# Substitutions in a minibinder against a DjlA domain protein

The target is the co-chaperone DjlA N-terminal domain-containing protein from Cytophagales.

Target sequence: MFGFFENEQTRKVKSHLMNLAALAKADGHLDEREMSFIVAVGRKNGMRADEVRSIVGNASTIRLIIPDNDSERFDQIFDLVDMMLADGVVDDTEMDFCIGMAEKLGFRKDIVQVLVRKISQGVKDGFPRDQIKEDTQAFLGN

Starting binder sequence: MNEDNPSDAFAFMLWAAWVLFKNKRFGKEKEELKRKNGPMTPEQERAWNEKVDREIERNMDRFDERMRRR

Backbone model:
Amino acid sequence: MFGFFENEQTRKVKSHLMNLAALAKADGHLDEREMSFIVAVGRKNGMRADEVRSIVGNASTIRLIIPDNDSERFDQIFDLVDMMLADGVVDDTEMDFCIGMAEKLGFRKDIVQVLVRKISQGVKDGFPRDQIKEDTQAFLGN
Amino acid sequence: MNEDNPSDAFAFMLWAAWVLFKNKRFGKEKEELKRKNGPMTPEQERAWNEKVDREIERNMDRFDERMRRR
């Protein structure tokens, strides 16, 4: 039933766009670059620009759709940390962002700091990303 | 975005949130440069904006590649 999947996917995308818009507005305003980015995100997911702008204009609540599987939550924070490291050395503001997102996923902030340390060390030691991810999951899965 | 499970939608949101975070950091860096060096010329503004646009595009390309591997 194509209509069911389309509506479900659209509903989830709209929910996430509302969350992004609310997050971007948290400092009091949404600048033009941030609006253009959110519009680009919506368009990559099959939405028209006017639909996205309407959602942004109505955004008022952050309601995260959080995976309820521990392995998936771990994968998500791992991917965030991996993105952060790809941009260079982790500084304090990047760590604070990562801790804030990890807290929304239900992680303690000391676990996030351990994740960053282990991933960074694995990259320095030349390990493949898949192996670093596997080792990190095994370490914290105790 | 082809959303077959909640994990994909949440990964997308996290990635987009990271890009928004980076944009706000670029904004703060720009203001610090203006504080130290004075107002930017139109050419400096254009070059700065092109730098930021390239970084955002690079992050979107990285995300697209990550999702294709799933």

However plausible they look, the structures and binding effects described here are all computed predictions, not measurements.

## 1. A9Y+W15F

When A9Y+W15F is modeled, the complex is about as stable as before, so the starting binder remains the working design. In the binder's first helix, A9 rests against target H16 and W15 against target M83. The mutant cannot be placed reliably on the target, so contacts cannot explain the tie.

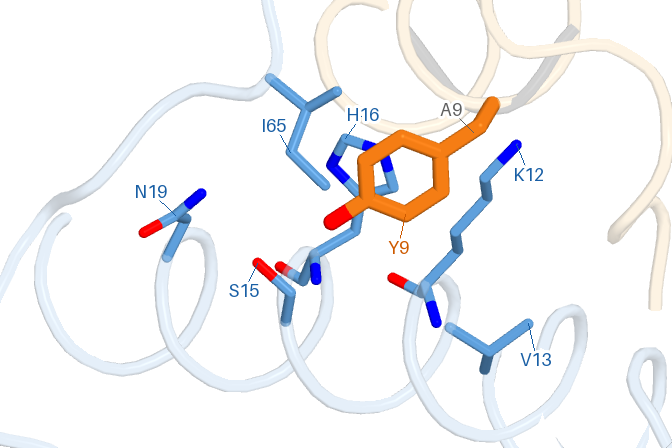
A9Y overlaid on the earlier design's pose, with the old side chain gray, the new one orange and target residues, including V13, H16 and N19, blue. In every panel, a dashed line is a polar contact in that particular model; the text counts only contacts that most of the models share.

## 2. E3F+N23L

The predicted effect of E3F+N23L on binding is favorable, and this mutant becomes the working design. Binder loop residue E3 only grazes target Q9, whereas F3 lies against target Q9, V13, H16 and N45. In the first helix, N23L trades hydrogen bonds to target D31, R33 and E34 for packing against R33, E34 and F37. Both substitutions plausibly bury more nonpolar surface, but neither can be credited alone.

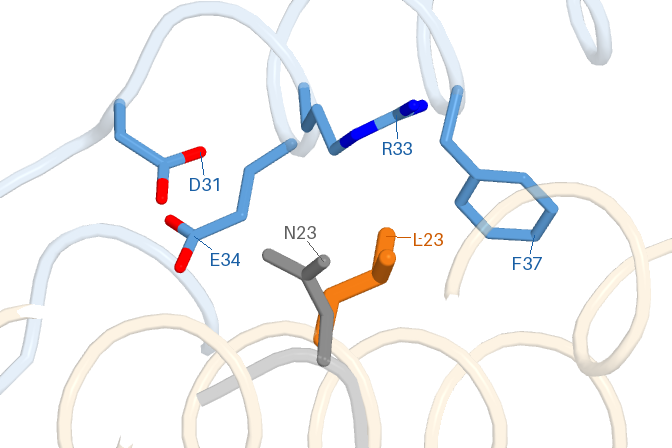
N23L beside target D31, R33, E34 and F37.

## 3. F12H

Against the target, the F12H form is predicted to perform better than the working design, and it is carried forward. In the binder's first helix, F12 touches target V41. Histidine keeps that contact, reaches target K44 and hydrogen-bonds to target N45. A ring with polar nitrogens probably suits this partly polar patch better.

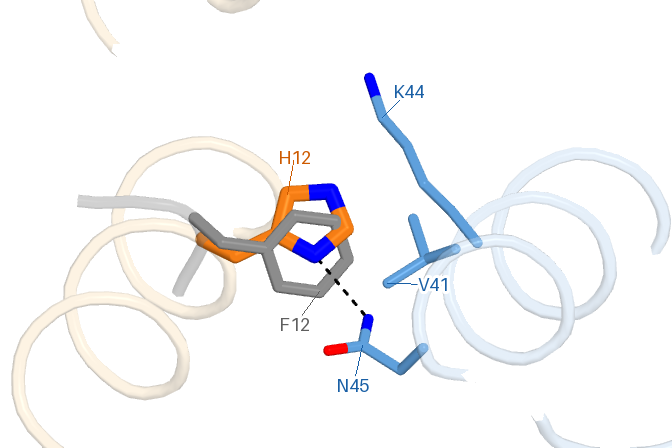
F12H beside target V41, K44 and N45.

## 4. F3T+V52W

The binder bearing F3T+V52W underperforms the working design in the prediction and is set aside. The small T3 loses F3's packing against target V13 and N45, along with a backbone hydrogen bond to target Q9. In the binder's second helix, W52 only skims target R33, which valine packs against. Either loss could be responsible.

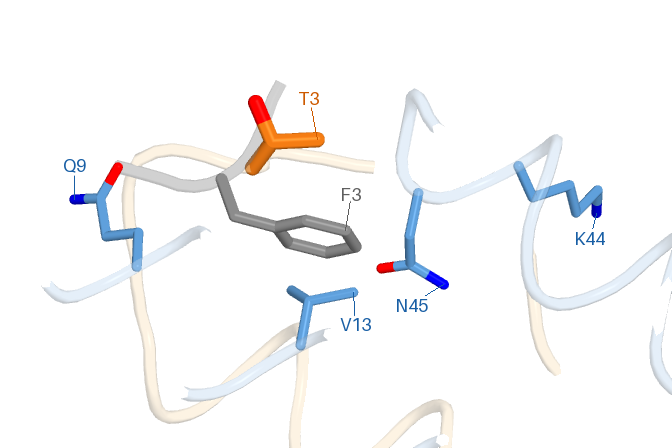
F3T near target Q9, V13, K44 and N45.

## 5. R70K

In terms of predicted binding, R70K is a step backward, so arginine stays. Both side chains form a salt bridge from the binder's C-terminus to target D79, so the local contacts do not explain the result. Elsewhere, binder S7 loses its backbone hydrogen bond to target Q76, which may contribute.

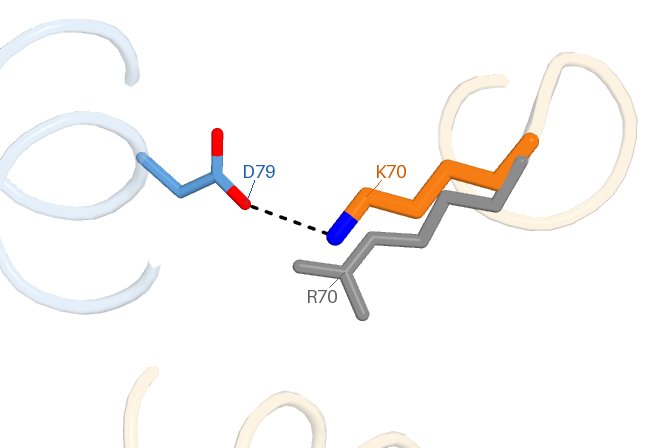
R70K beside target D79.

## 6. K24W

When K24W is modeled, the complex is greatly destabilized, and the mutant is dropped. Near the end of the binder's first helix, K24 forms salt bridges with target D27 and E34 and a hydrogen bond to the backbone of target A24. The mutant has no dependable placement, but a bulky neutral ring presumably cannot replace a positive charge at this acidic site.

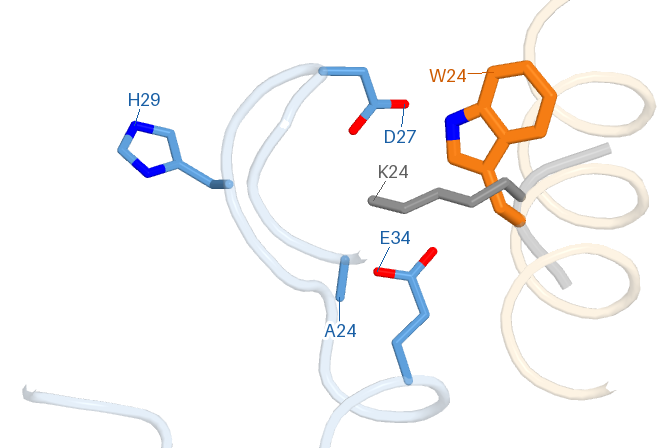
K24W overlaid on the earlier design's pose, near target A24, D27, H29 and E34.

## 7. F10S

The computed verdict on F10S is unfavorable, and the working design keeps phenylalanine. From the first helix, binder F10 nestles among target H16, L64, I66, P67, Q76 and L105. Serine merely brushes target H16, I65 and Q76, probably leaving this largely hydrophobic site underfilled.

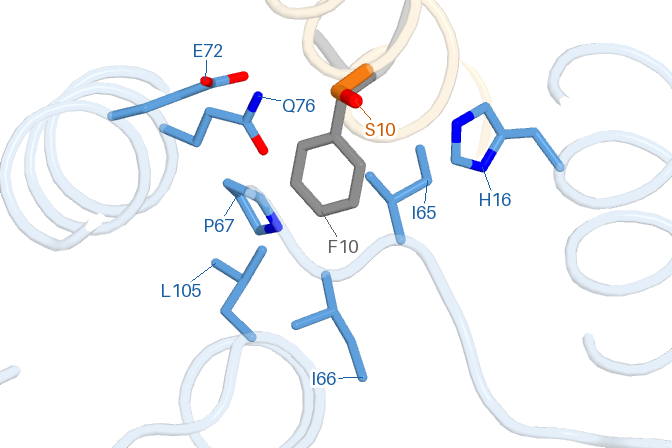
F10S among target residues including H16, I66, P67, Q76 and L105.

## 8. F3I

The F3I form is expected to bind less well than the working design and is not kept. Isoleucine makes no lasting contact, giving up the binder loop's hold on target Q9, V13 and N45, and binder H12 also parts from target V41. Hydrophobicity alone seems insufficient here, so reach or shape may matter.

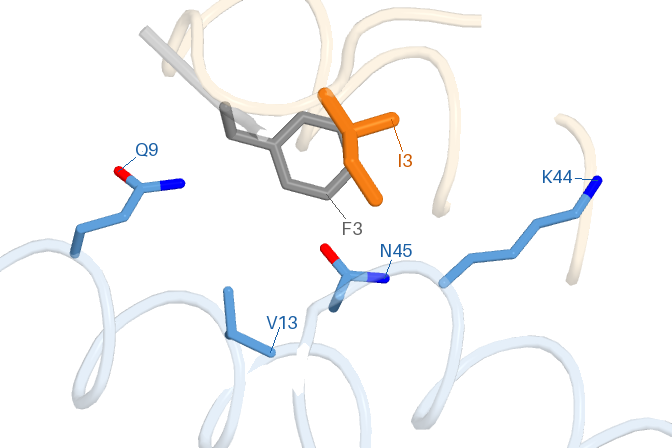
F3I near target Q9, V13, K44 and N45.

## 9. K22M+D64A

The binder bearing K22M+D64A falls far below the working design in predicted binding and is discarded. Binder K22, in the first helix, forms a salt bridge with target D87, while D64, in the second, forms one with target K44. Neither neutral replacement stays in touch with the target. The binder also shifts, losing packing against target H16, V41 and M83. The charge pairs may help position the helices, though their separate contributions are unknown.

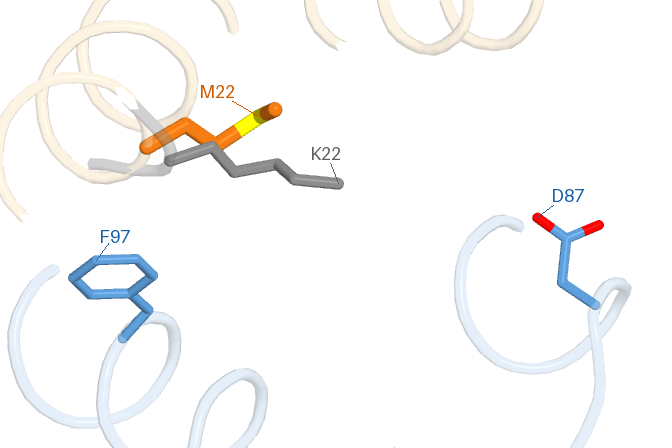
K22M near target D87 and F97.

## 10. F3M+K24R

For modeled binding, F3M+K24R is a setback, and the working design stands. Binder M3 makes only glancing contact with target Q9 and N45. Binder R24 keeps the salt bridge to target E34 and hydrogen-bonds to the backbone of target A24 and H29, but lacks lysine's bridge to target D27. Conserving charge need not conserve geometry, although the looser loop could equally explain the decline.

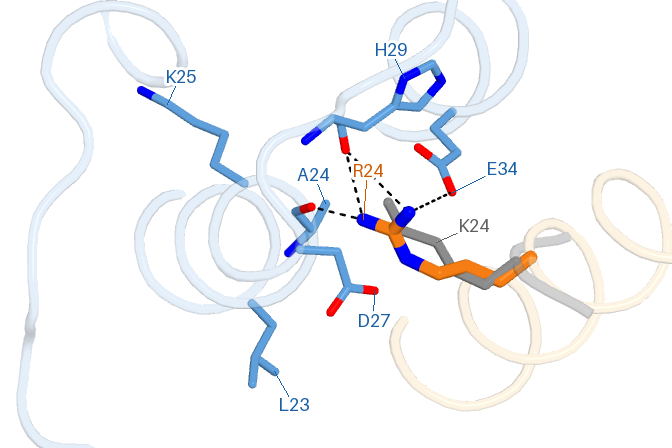
K24R among target residues including A24, D27, H29 and E34.

## 11. V19S+F63V

Modeling V19S+F63V gives a less stable complex, so neither substitution is retained. In the binder's first helix, S19 still meets target F37 but offers it less nonpolar surface than valine. In the second, V63 loses F63's faint contact with target M83, and binder R66 leaves M83 too. New packing by binder M13 and W18 apparently does not compensate.

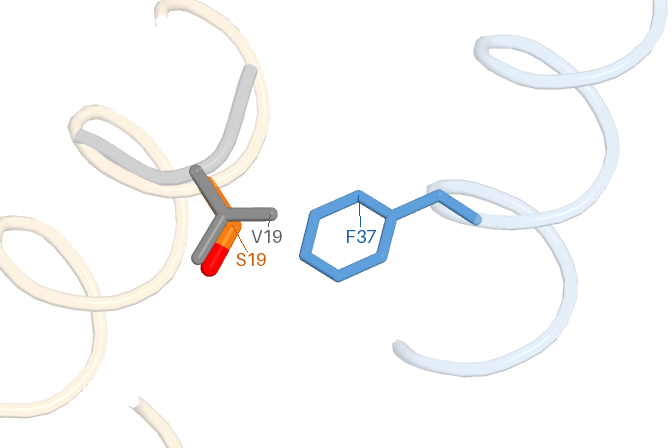
V19S beside target F37.

## 12. V19L+V52Q

The prediction for V19L+V52Q is unfavorable, and both valines stay. Binder L19 packs against target F37 as valine does, while Q52 replaces packing against target R33 with a hydrogen bond. Binder W15 loses contact with F37, perhaps crowded by the larger leucine, but the cost cannot be assigned to one substitution.

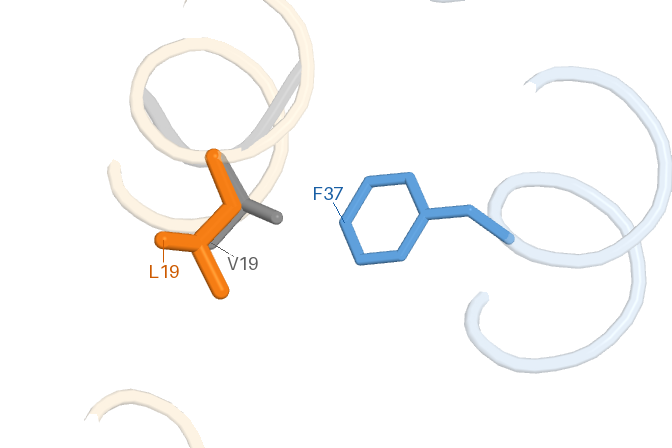
V19L beside target F37.

## 13. A17E

Against the target, the A17E form is computed to do worse than the working design and is set aside. In the first helix, binder A17 sits against target F97. Glutamate also reaches target L23 and M101, but burying a carboxylate among nonpolar side chains probably costs more than the added contact returns.

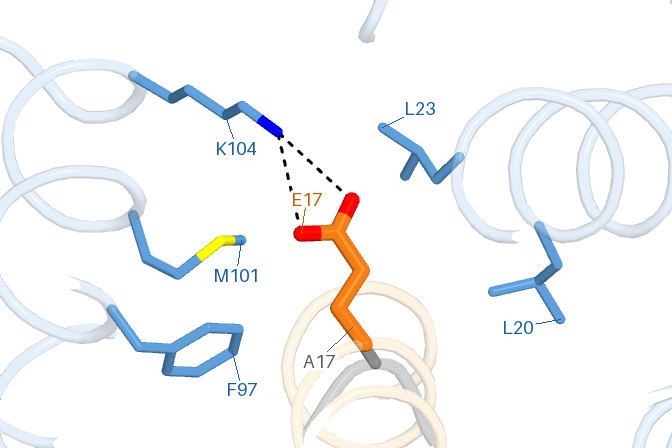
A17E among target L20, L23, F97, M101 and K104.

## 14. D4S

The binder bearing D4S is predicted to perform like the working design, which stays unchanged. Neither side chain at this binder loop position holds a consistent target contact in this comparison, which fits the neutral result.

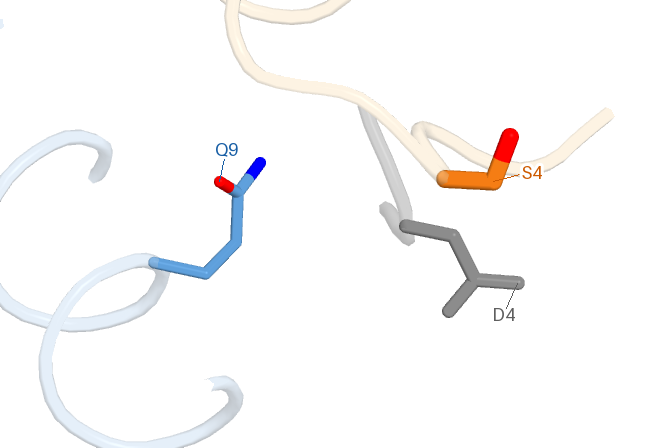
D4S near target Q9.

## 15. E55W

In terms of predicted binding, E55W is a large improvement, and it joins the working design. In the second helix, binder E55 puts a negative charge close to target D87. Tryptophan instead lies against D87 and hydrogen-bonds to it, so the gain plausibly comes from turning repulsion into attraction. Binder M13 also gains packing against target N19 and L20, and L14 against target L80, although binder W18 loses its packing against target E94 and R25 its salt bridge there.

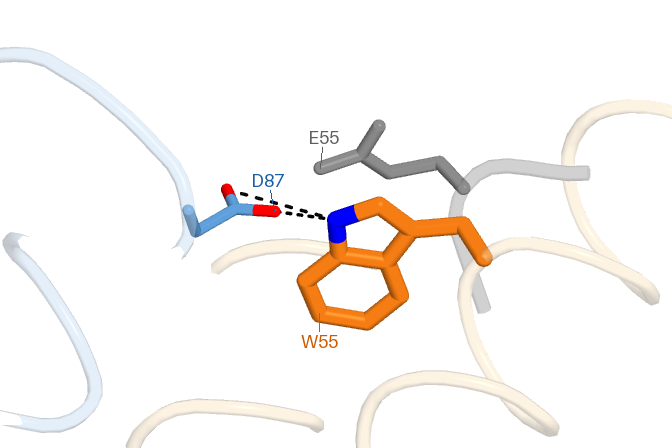
E55W beside target D87.

## 16. S7R+F63D

When S7R+F63D is modeled, the stability of the complex is essentially unaffected, and the mutant is not adopted. Early in the first helix, binder R7 keeps the backbone hydrogen bond to target Q76 but exchanges serine's other bond to Q76 for packing and a salt bridge with target E72. Binder F63 now packs against target M83, which D63 scarcely reaches. Gains and losses may cancel.

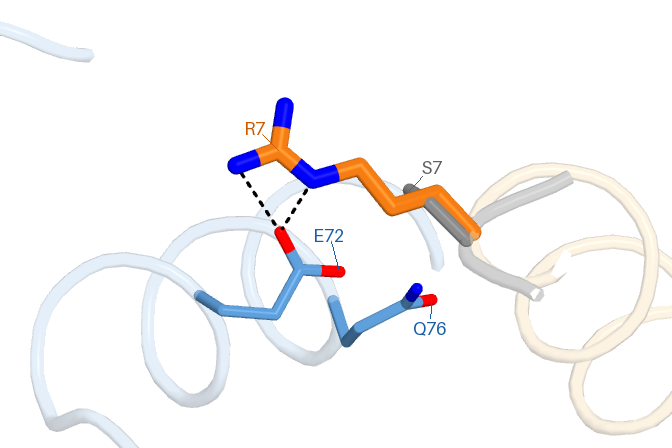
S7R beside target E72 and Q76.

## 17. F3L

The predicted effect of F3L is neutral, so phenylalanine remains. Binder L3 keeps the packing against target V13 and H16 while losing N45, suggesting that an aromatic ring is not essential. Leucine branches farther from the backbone than isoleucine and may fit better, though the two are compared with different working designs.

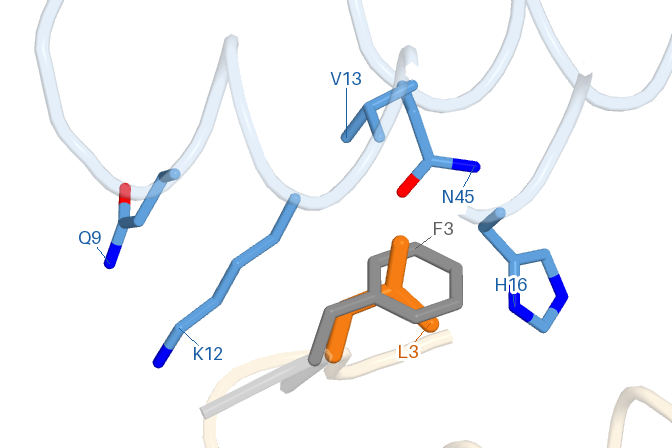
F3L near target Q9, K12, V13, H16 and N45.

## The best design and what the target favors

The best design carries E3F+F12H+N23L+E55W. It is predicted to bind far better than the start, with a confidently modeled interface.

Final binder sequence: MNFDNPSDAFAHMLWAAWVLFKLKRFGKEKEELKRKNGPMTPEQERAWNEKVDRWIERNMDRFDERMRRR

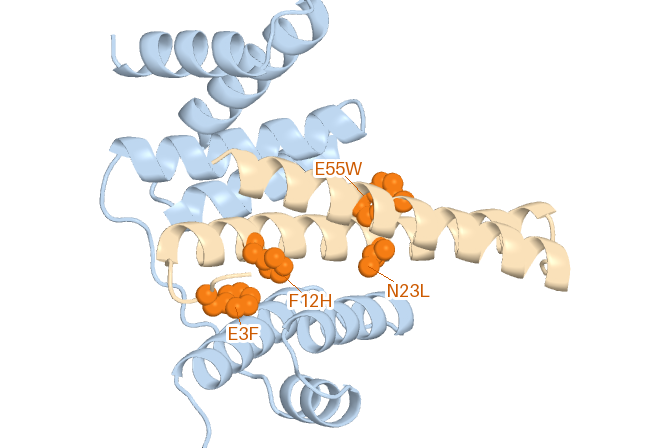
The final complex, with the target pale blue, the binder pale orange and the side chains of E3F+F12H+N23L+E55W as orange spheres.

The predictions favor a hydrophobic face on the binder's first helix. Binder F10 fills the site around target I66 and L105, with M13, L14, W15, W18, L20 and F21 extending the packing. A small side chain suits position 17 against target F97, while binder V19 and L23 cover target F37. Nearer the N-terminus, the predictions prefer phenylalanine or leucine at position 3, and histidine over phenylalanine at 12.

Around that face, they favor complementary charges: binder K24 against target D27 and E34, and, judged together, binder K22 and D64 against target D87 and K44. Arginine is preferred to lysine at position 70, and position 55 does far better with tryptophan, a neutral hydrogen-bond donor, than with glutamate.

They argue against shrinking binder F10 to serine, putting isoleucine at position 3, removing those salt bridges, or placing an acidic side chain beside target D87 or in the nonpolar patch at target F97.